Scientist: The target is a fibronectin type-III domain of human insulin receptor-related protein: QTRTLRFVSNVTEADRILLRWERYEPLEARDLLSFIVYYKESPFQNATEHVGPDACGTQSWNLLDVELPLSRTQEPGVTLASLKPWTQYAVFVRAITLTTEEDSPHQGAQSPIVYLRTLPA

The starting binder is a 117-residue nanobody: QLQLVESGGGLVQAGGSLRLSCTASGSTISMGWFRQGPGKEREFVAYIFTFGGRTYYADSVKGRFTISRDNAKNTLYLQMNSLKSEDTAVYYCAAHALRGLEEDIVWGKGTRVTVSS

Modelled complex:
Amino acid sequence: QTRTLRFVSNVTEADRILLRWERYEPLEARDLLSFIVYYKESPFQNATEHVGPDACGTQSWNLLDVELPLSRTQEPGVTLASLKPWTQYAVFVRAITLTTEEDSPHQGAQSPIVYLRTLPA
Amino acid sequence: QLQLVESGGGLVQAGGSLRLSCTASGSTISMGWFRQGPGKEREFVAYIFTFGGRTYYADSVKGRFTISRDNAKNTLYLQMNSLKSEDTAVYYCAAHALRGLEEDIVWGKGTRVTVSS
């Protein structure tokens, strides 16, 4: 079962979005490899977690591989840069883990999609 | 359905080199190699992220193994140099699929590497 991550802050500017989300602790500390942040322009609040292209012309997700914080006590985060001003983006984050036991309870983690609009230029 | 096909395993003398390949049938977020030696648990070897290219290595292989990816061919490589008998194992390709519908790692069937003294 995938655990839900929650964003703890999302600060918008004209050309970037600063994100932080809650800490994630896998069953074994070494199992967490990275977080991946997914984002794309989304003028309507109808994005789905399907990452590949679709027939409706929906923009494909951009992916950003996020380095883990130096300390496990820090909330992870990233800055999405070079964004268009006054533009709504759909965003979510997924934890990438090493799960080597086939019958162990799942410990994946993913956020819901959130919609954030950059400021005017 | 994401499928992974490994190749390149074989018998090699200690001190030698071998290159493993793994071709993915679809897009991935990340790919890596794990191995399982005789009588041992499966262990992490190396991992690489598709879009940023950041790599991770187990301490036991750092400096000897190099993971790389050819994005145009959707193919993962593991260059293994200075091989030791303790590197003898079945090597498994693993990937996280690009689609969010697959939660966990997808595994290949493995390729056997035997390092002789």

How does it sit on the target?

Colleague: It has no reliable placement, so its contacts are unknown. Every structure and binding outcome here is computed, and none is measured. Numbering runs sequentially along each chain, without an antibody scheme.

Scientist: The first round makes His96Leu, Arg99Glu and Asp104Tyr in the binder. Do they leave predicted binding intact?

Colleague: No, they impair it. This variant has no settled pose either, so contacts cannot explain why. The start remains the working design.

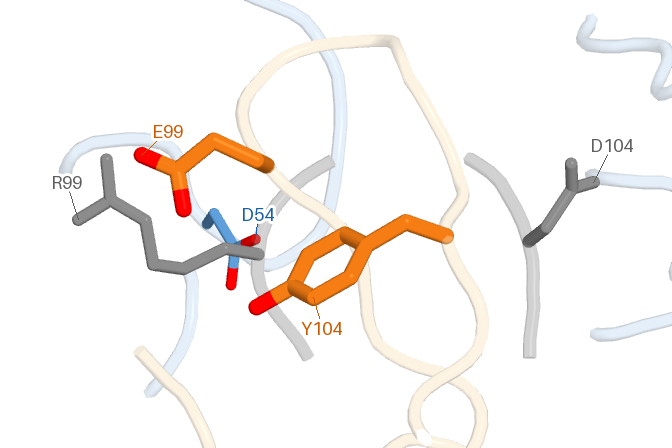
Arg99Glu and Asp104Tyr with target Asp54, the old binder overlaid on the new pose, showing old side chains in gray, new ones in orange and target residues in blue. Here and below, any dashes link polar atoms that lie close in one sampled model; the text follows the consensus of the predictions, so the two can differ.

Scientist: In the model, do Ser30Ala, Gly52Ser and Leu98Phe together tighten or loosen the complex?

Colleague: They tighten the modelled complex, and all three are carried forward. A defined pose appears, with binder Ser52 hydrogen-bonding to target Asp65 and binder Phe98 resting against target Leu63. Ala30 has no consistent partner. Pairing a polar contact with a hydrophobic one may anchor the nanobody, but no single mutation can take the credit.

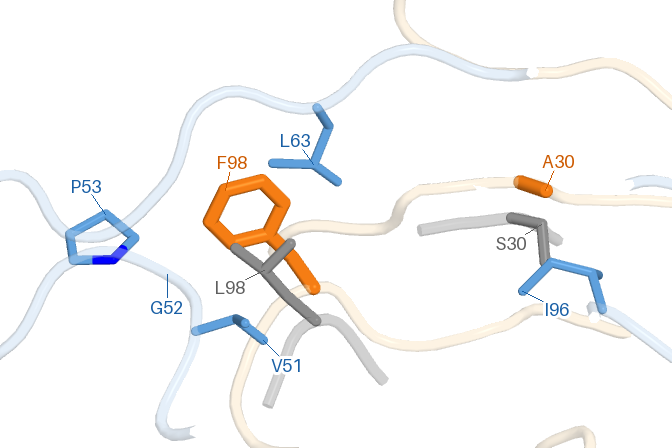
Leu98Phe and Ser30Ala with target Val51, Pro53, Leu63 and Ile96.

Scientist: Binder Ile29 now touches target Leu63, Phe49 lies against target Ser34, Ile36 and Asp65, and Leu101 meets target Glu49 and Phe92. Tell me whether Ile29Met, Phe49Ala and Leu101His affect binding.

Colleague: They seem to: predicted binding weakens greatly, and they are dropped. The pose becomes uncertain. Removing the ring at 49 could leave a gap, though the other mutations may also contribute.

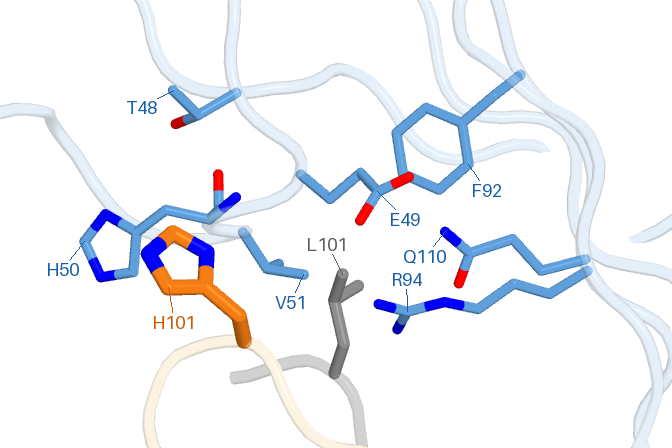
Leu101His with target Glu49, Phe92, Arg94 and Gln110.

Scientist: Next come Ile29Val, Tyr47Lys and Glu102Tyr. Besides Ile29 on target Leu63, binder Tyr47 leans on target Leu33 and binder Glu102 grazes target Arg94. Does binding stay intact?

Colleague: No, it is predicted to suffer, so the working design stands. No dependable pose remains. Poorer packing against the two leucines is plausible, but the effects cannot be separated.

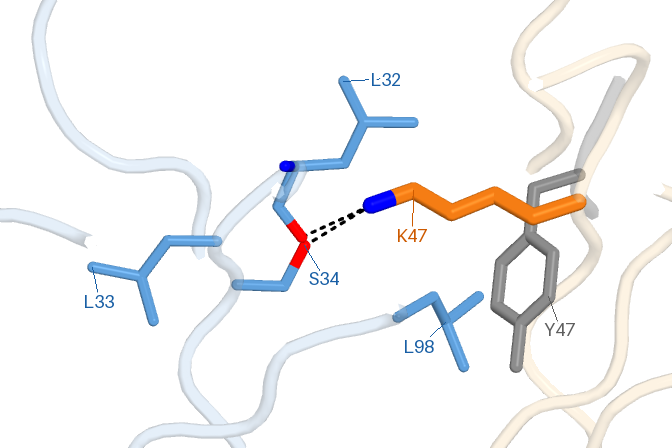
Tyr47Lys with target Leu32, Leu33, Ser34 and Leu98.

Scientist: Does Tyr47Leu alone, at that same contact with target Leu33, tighten or loosen the modelled complex?

Colleague: It probably loosens it, so Tyr47 stays. Leucine still reaches Leu33, but the binder shifts. Its Arg42 gains contact with target Thr100 and Glu102, while its Arg54 leaves target Glu67 and its His96 loses a hydrogen bond to the target Thr97 backbone. The larger aromatic side chain may help set the binder's orientation.

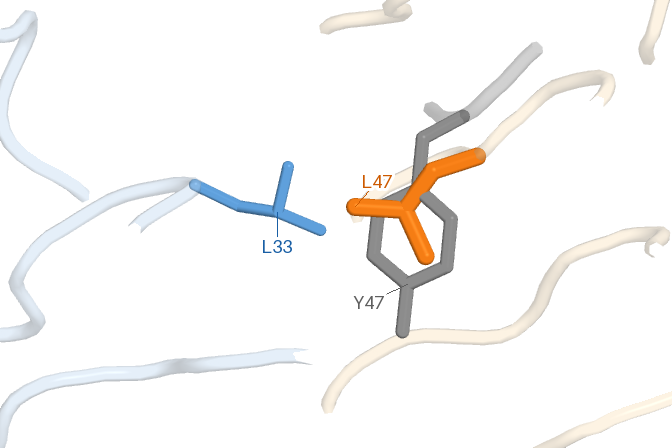
Tyr47Leu with target Leu33.

Scientist: Binder Ile105 sits against target Leu98. Tell me whether Ile105Gln affects binding.

Colleague: It seems to: predicted binding improves, and Gln105 joins the working design. It hydrogen-bonds to the backbone of target Thr99, which an isoleucine side chain cannot do. Elsewhere, binder Asp104 gains a salt bridge to target Arg30, binder Glu102 a backbone hydrogen bond to target His106, and binder Trp107 contact with target Glu102. The amide likely helps seat this stretch against the target's polar loops.

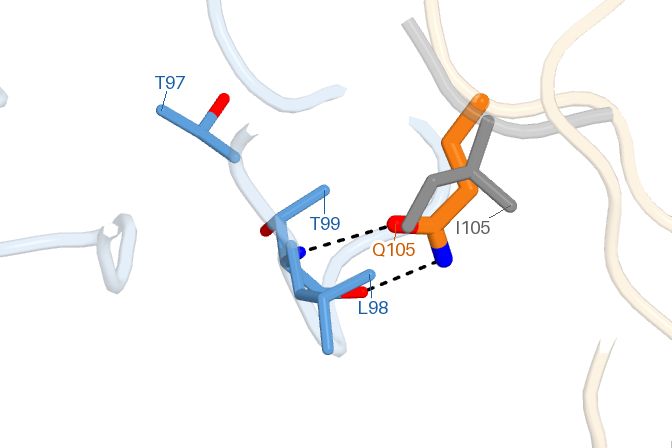
Ile105Gln with target Thr97, Leu98 and Thr99.

Scientist: Asp104Tyr replaces the binder aspartate paired with target Arg30. Does it leave binding intact?

Colleague: No, it impairs predicted binding and is set aside. The tyrosine only brushes target Ser104, Pro105 and His106. The binder moves, its Ile29 leaving target Leu63 and its Tyr47 leaving target Leu98. Binder Glu41 pairs with Arg30 instead, apparently without making up for the original bridge.

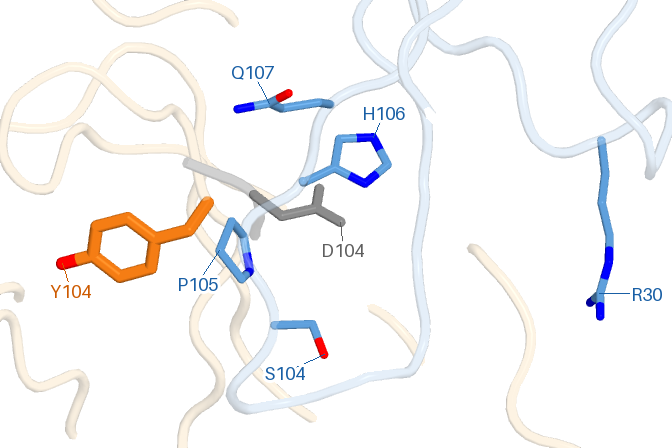
Asp104Tyr with target Arg30, Ser104, Pro105 and His106.

Scientist: Binder Phe49 covers target Leu33, Ser34, Ile36 and Asp65. Does Phe49His tighten or loosen the complex?

Colleague: It tightens the modelled complex slightly, and is kept. Histidine still lies against Ile36 and Asp65, gives up Leu33, and hydrogen-bonds to Ser34. A polar ring seems to suit these strands, where oily and polar side chains sit together.

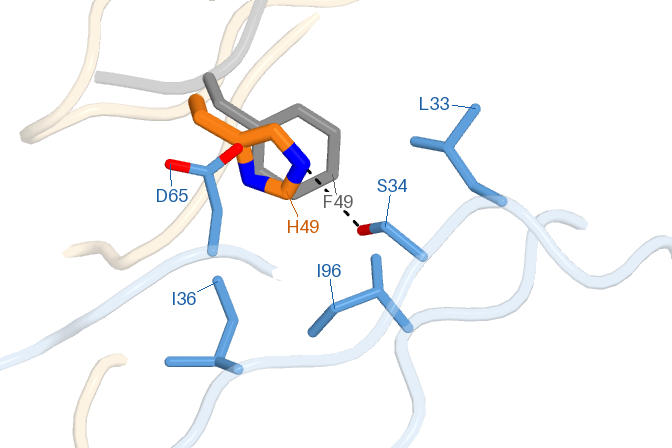
Phe49His with target Leu33, Ser34, Ile36 and Asp65.

Scientist: Binder Asp104 still pairs with target Arg30. Tell me whether Asp104Ser affects binding.

Colleague: It seems to: predicted binding weakens sharply, so Asp104 stays. Serine just skims target Gln107, and the pose changes. Binder Tyr56 picks up target Asp65 and Glu67, but Ile29 loses target Leu63 and His96 its bond to target Thr97. With both a small and a large neutral replacement faring worse, the negative charge is probably what matters.

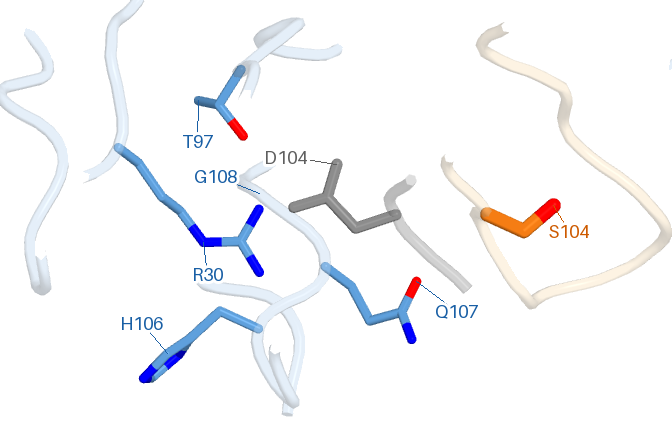
Asp104Ser with target Arg30, His106 and Gln107.

Scientist: His49Ser removes the binder ring that bonds to target Ser34 and rests on Ile36 and Asp65. Is the complex tighter or looser?

Colleague: Much looser in the model, and His49 is retained. Serine hydrogen-bonds to target Asp65, but the binder repositions, losing the contacts of its Ile29 with target Leu63 and its Phe34 with target Thr100. A hydrogen bond apparently cannot substitute for the ring's packing.

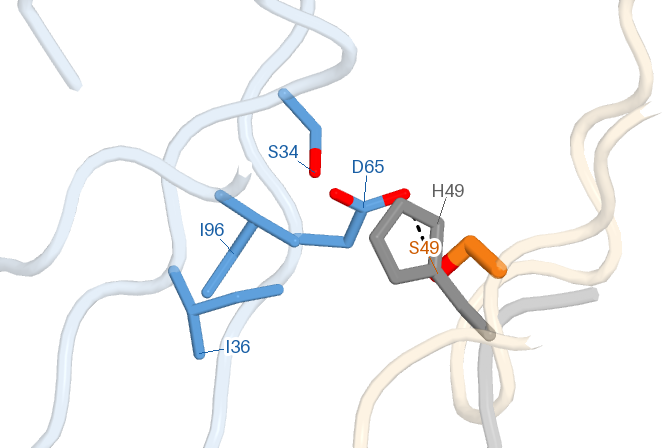
His49Ser with target Ser34, Ile36, Asp65 and Ile96.

Scientist: Binder Leu101 makes a backbone hydrogen bond to target His106. Does Leu101Lys leave binding intact?

Colleague: Yes, predicted binding is essentially untouched, and the working design keeps leucine. The lysine's backbone bonds to target Arg94 instead. Binder Ser27 gains a hydrogen bond to target Asp54, while Phe98 loses target Val51. These exchanges may cancel, and a position that bonds through its backbone may depend less on its side chain.

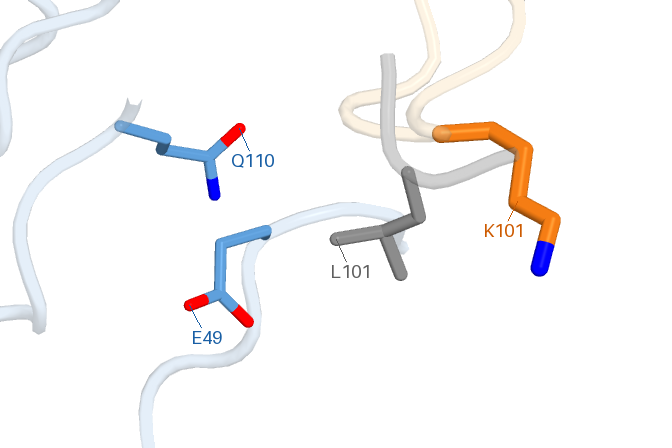
Leu101Lys with target Glu49 and Gln110.

Scientist: This round makes Asp104Tyr with His49 in place, again replacing the partner of target Arg30. Does it tighten or loosen the complex?

Colleague: It loosens the modelled complex, and is not kept. Tyrosine now lies against target His106, and binder Tyr47 and His49 reach target Ile96. But the Arg30 bridge is gone, as is the one between binder Arg42 and target Glu102. The new packing seems a poor trade for those charge pairs.

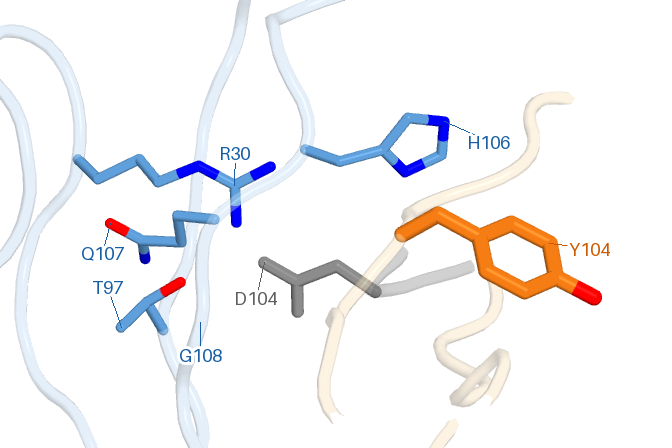
Asp104Tyr with target Arg30, Thr97, His106 and Gln107.

Scientist: Back to binder His49, on target Ser34, Ile36 and Asp65. Tell me whether His49Lys affects binding.

Colleague: It seems to: predicted binding weakens, so histidine stays. Lysine hydrogen-bonds to Ser34 and the target Leu33 backbone, but leaves Ile36 and forms no salt bridge with Asp65. The binder shifts, and its Phe44 comes off target Leu98. As with serine, this suggests that the flat ring matters beyond hydrogen bonding.

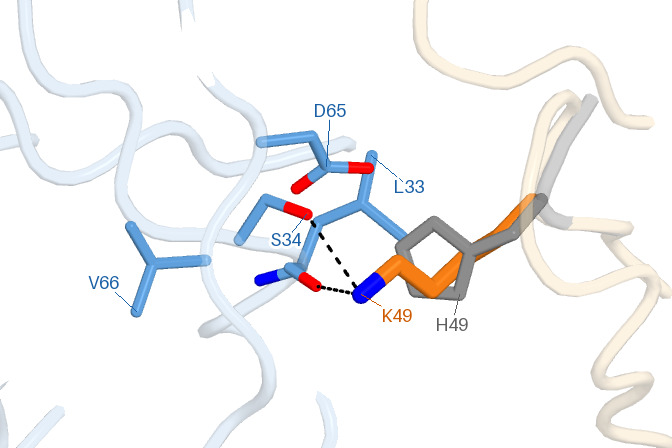
His49Lys with target Leu33, Ser34 and Asp65, the old binder overlaid on the new pose.

Scientist: Now take His49Leu, His96Leu and Gln105Leu. His49 has those same partners, binder His96 touches target Ile96 and bonds to the Thr97 backbone, and Gln105 bonds to the target Thr99 backbone. Is binding left intact?

Colleague: No, predicted binding is severely impaired, and none is adopted. The binder can no longer be placed reliably. Leucine side chains cannot make any of those hydrogen bonds, a likely cause, though each mutation's share is unknown.

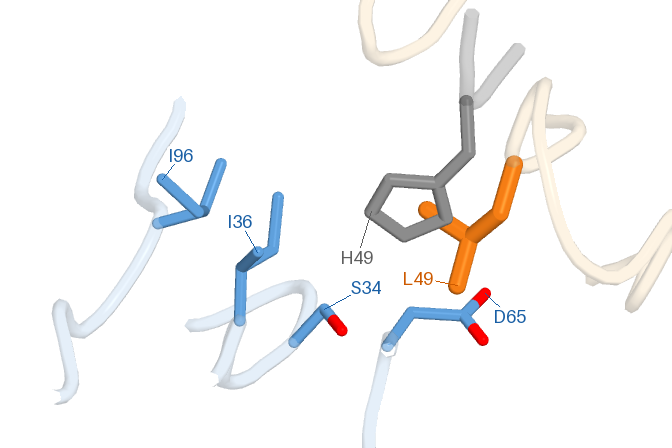
His49Leu with target Ser34, Ile36, Asp65 and Ile96.

Scientist: Binder Ile29 contacts target Leu63, Arg94 and Ile96, Phe98 contacts target Tyr38, Val51 and Leu63, and Gln105 holds target Thr99. Do Ile29Trp, Phe98Lys and Gln105Glu tighten or loosen the complex?

Colleague: They loosen the modelled complex greatly, and the working design is unchanged. No clear pose survives. Tryptophan may crowd the site, lysine brings charge to a hydrophobic patch, and glutamate lacks glutamine's hydrogen-bond donor. Any of these could contribute.

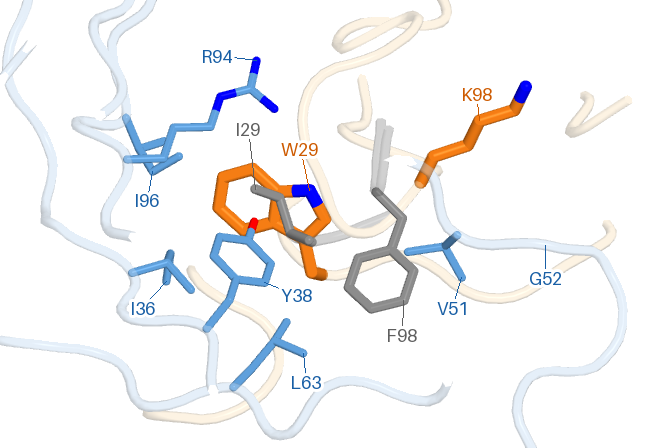
Ile29Trp and Phe98Lys with target Tyr38, Val51, Leu63, Arg94 and Ile96.

Scientist: Which design comes out best overall?

Colleague: The one carrying Ser30Ala, Phe49His, Gly52Ser, Leu98Phe and Ile105Gln: QLQLVESGGGLVQAGGSLRLSCTASGSTIAMGWFRQGPGKEREFVAYIHTFSGRTYYADSVKGRFTISRDNAKNTLYLQMNSLKSEDTAVYYCAAHAFRGLEEDQVWGKGTRVTVSS

It is predicted to bind far better than the start, with moderate confidence in its interface.

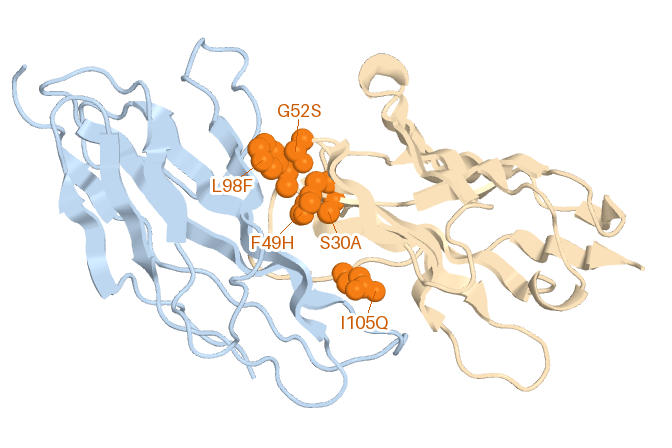
The whole final complex, with the target pale blue, the binder pale orange and side chains that differ from the start as orange spheres.

Scientist: So what does this target want from a binder?

Colleague: On the target's strands, the predictions favor hydrophobic packing bordered by polar contacts. Binder Ile29 and Phe98 gather around target Leu63, while Tyr47, probably better aromatic, covers target Leu33 and Leu98. Binder position 49 favors a ring, with histidine slightly ahead of phenylalanine. Binder Ser52 and Arg54 supply a hydrogen bond and a positive charge to target Asp65. Positions 29, 52 and 98 change only in groups, and 54 never does, so their preferences are less certain.

At the target's loops, the predictions favor a negative charge at binder 104 for target Arg30 and a glutamine at 105 for the target Thr99 backbone, while binder 101 accepts leucine or lysine. They disfavor neutralizing 104, putting a small or flexible side chain at 49, and replacing several packing or hydrogen-bonding residues at once.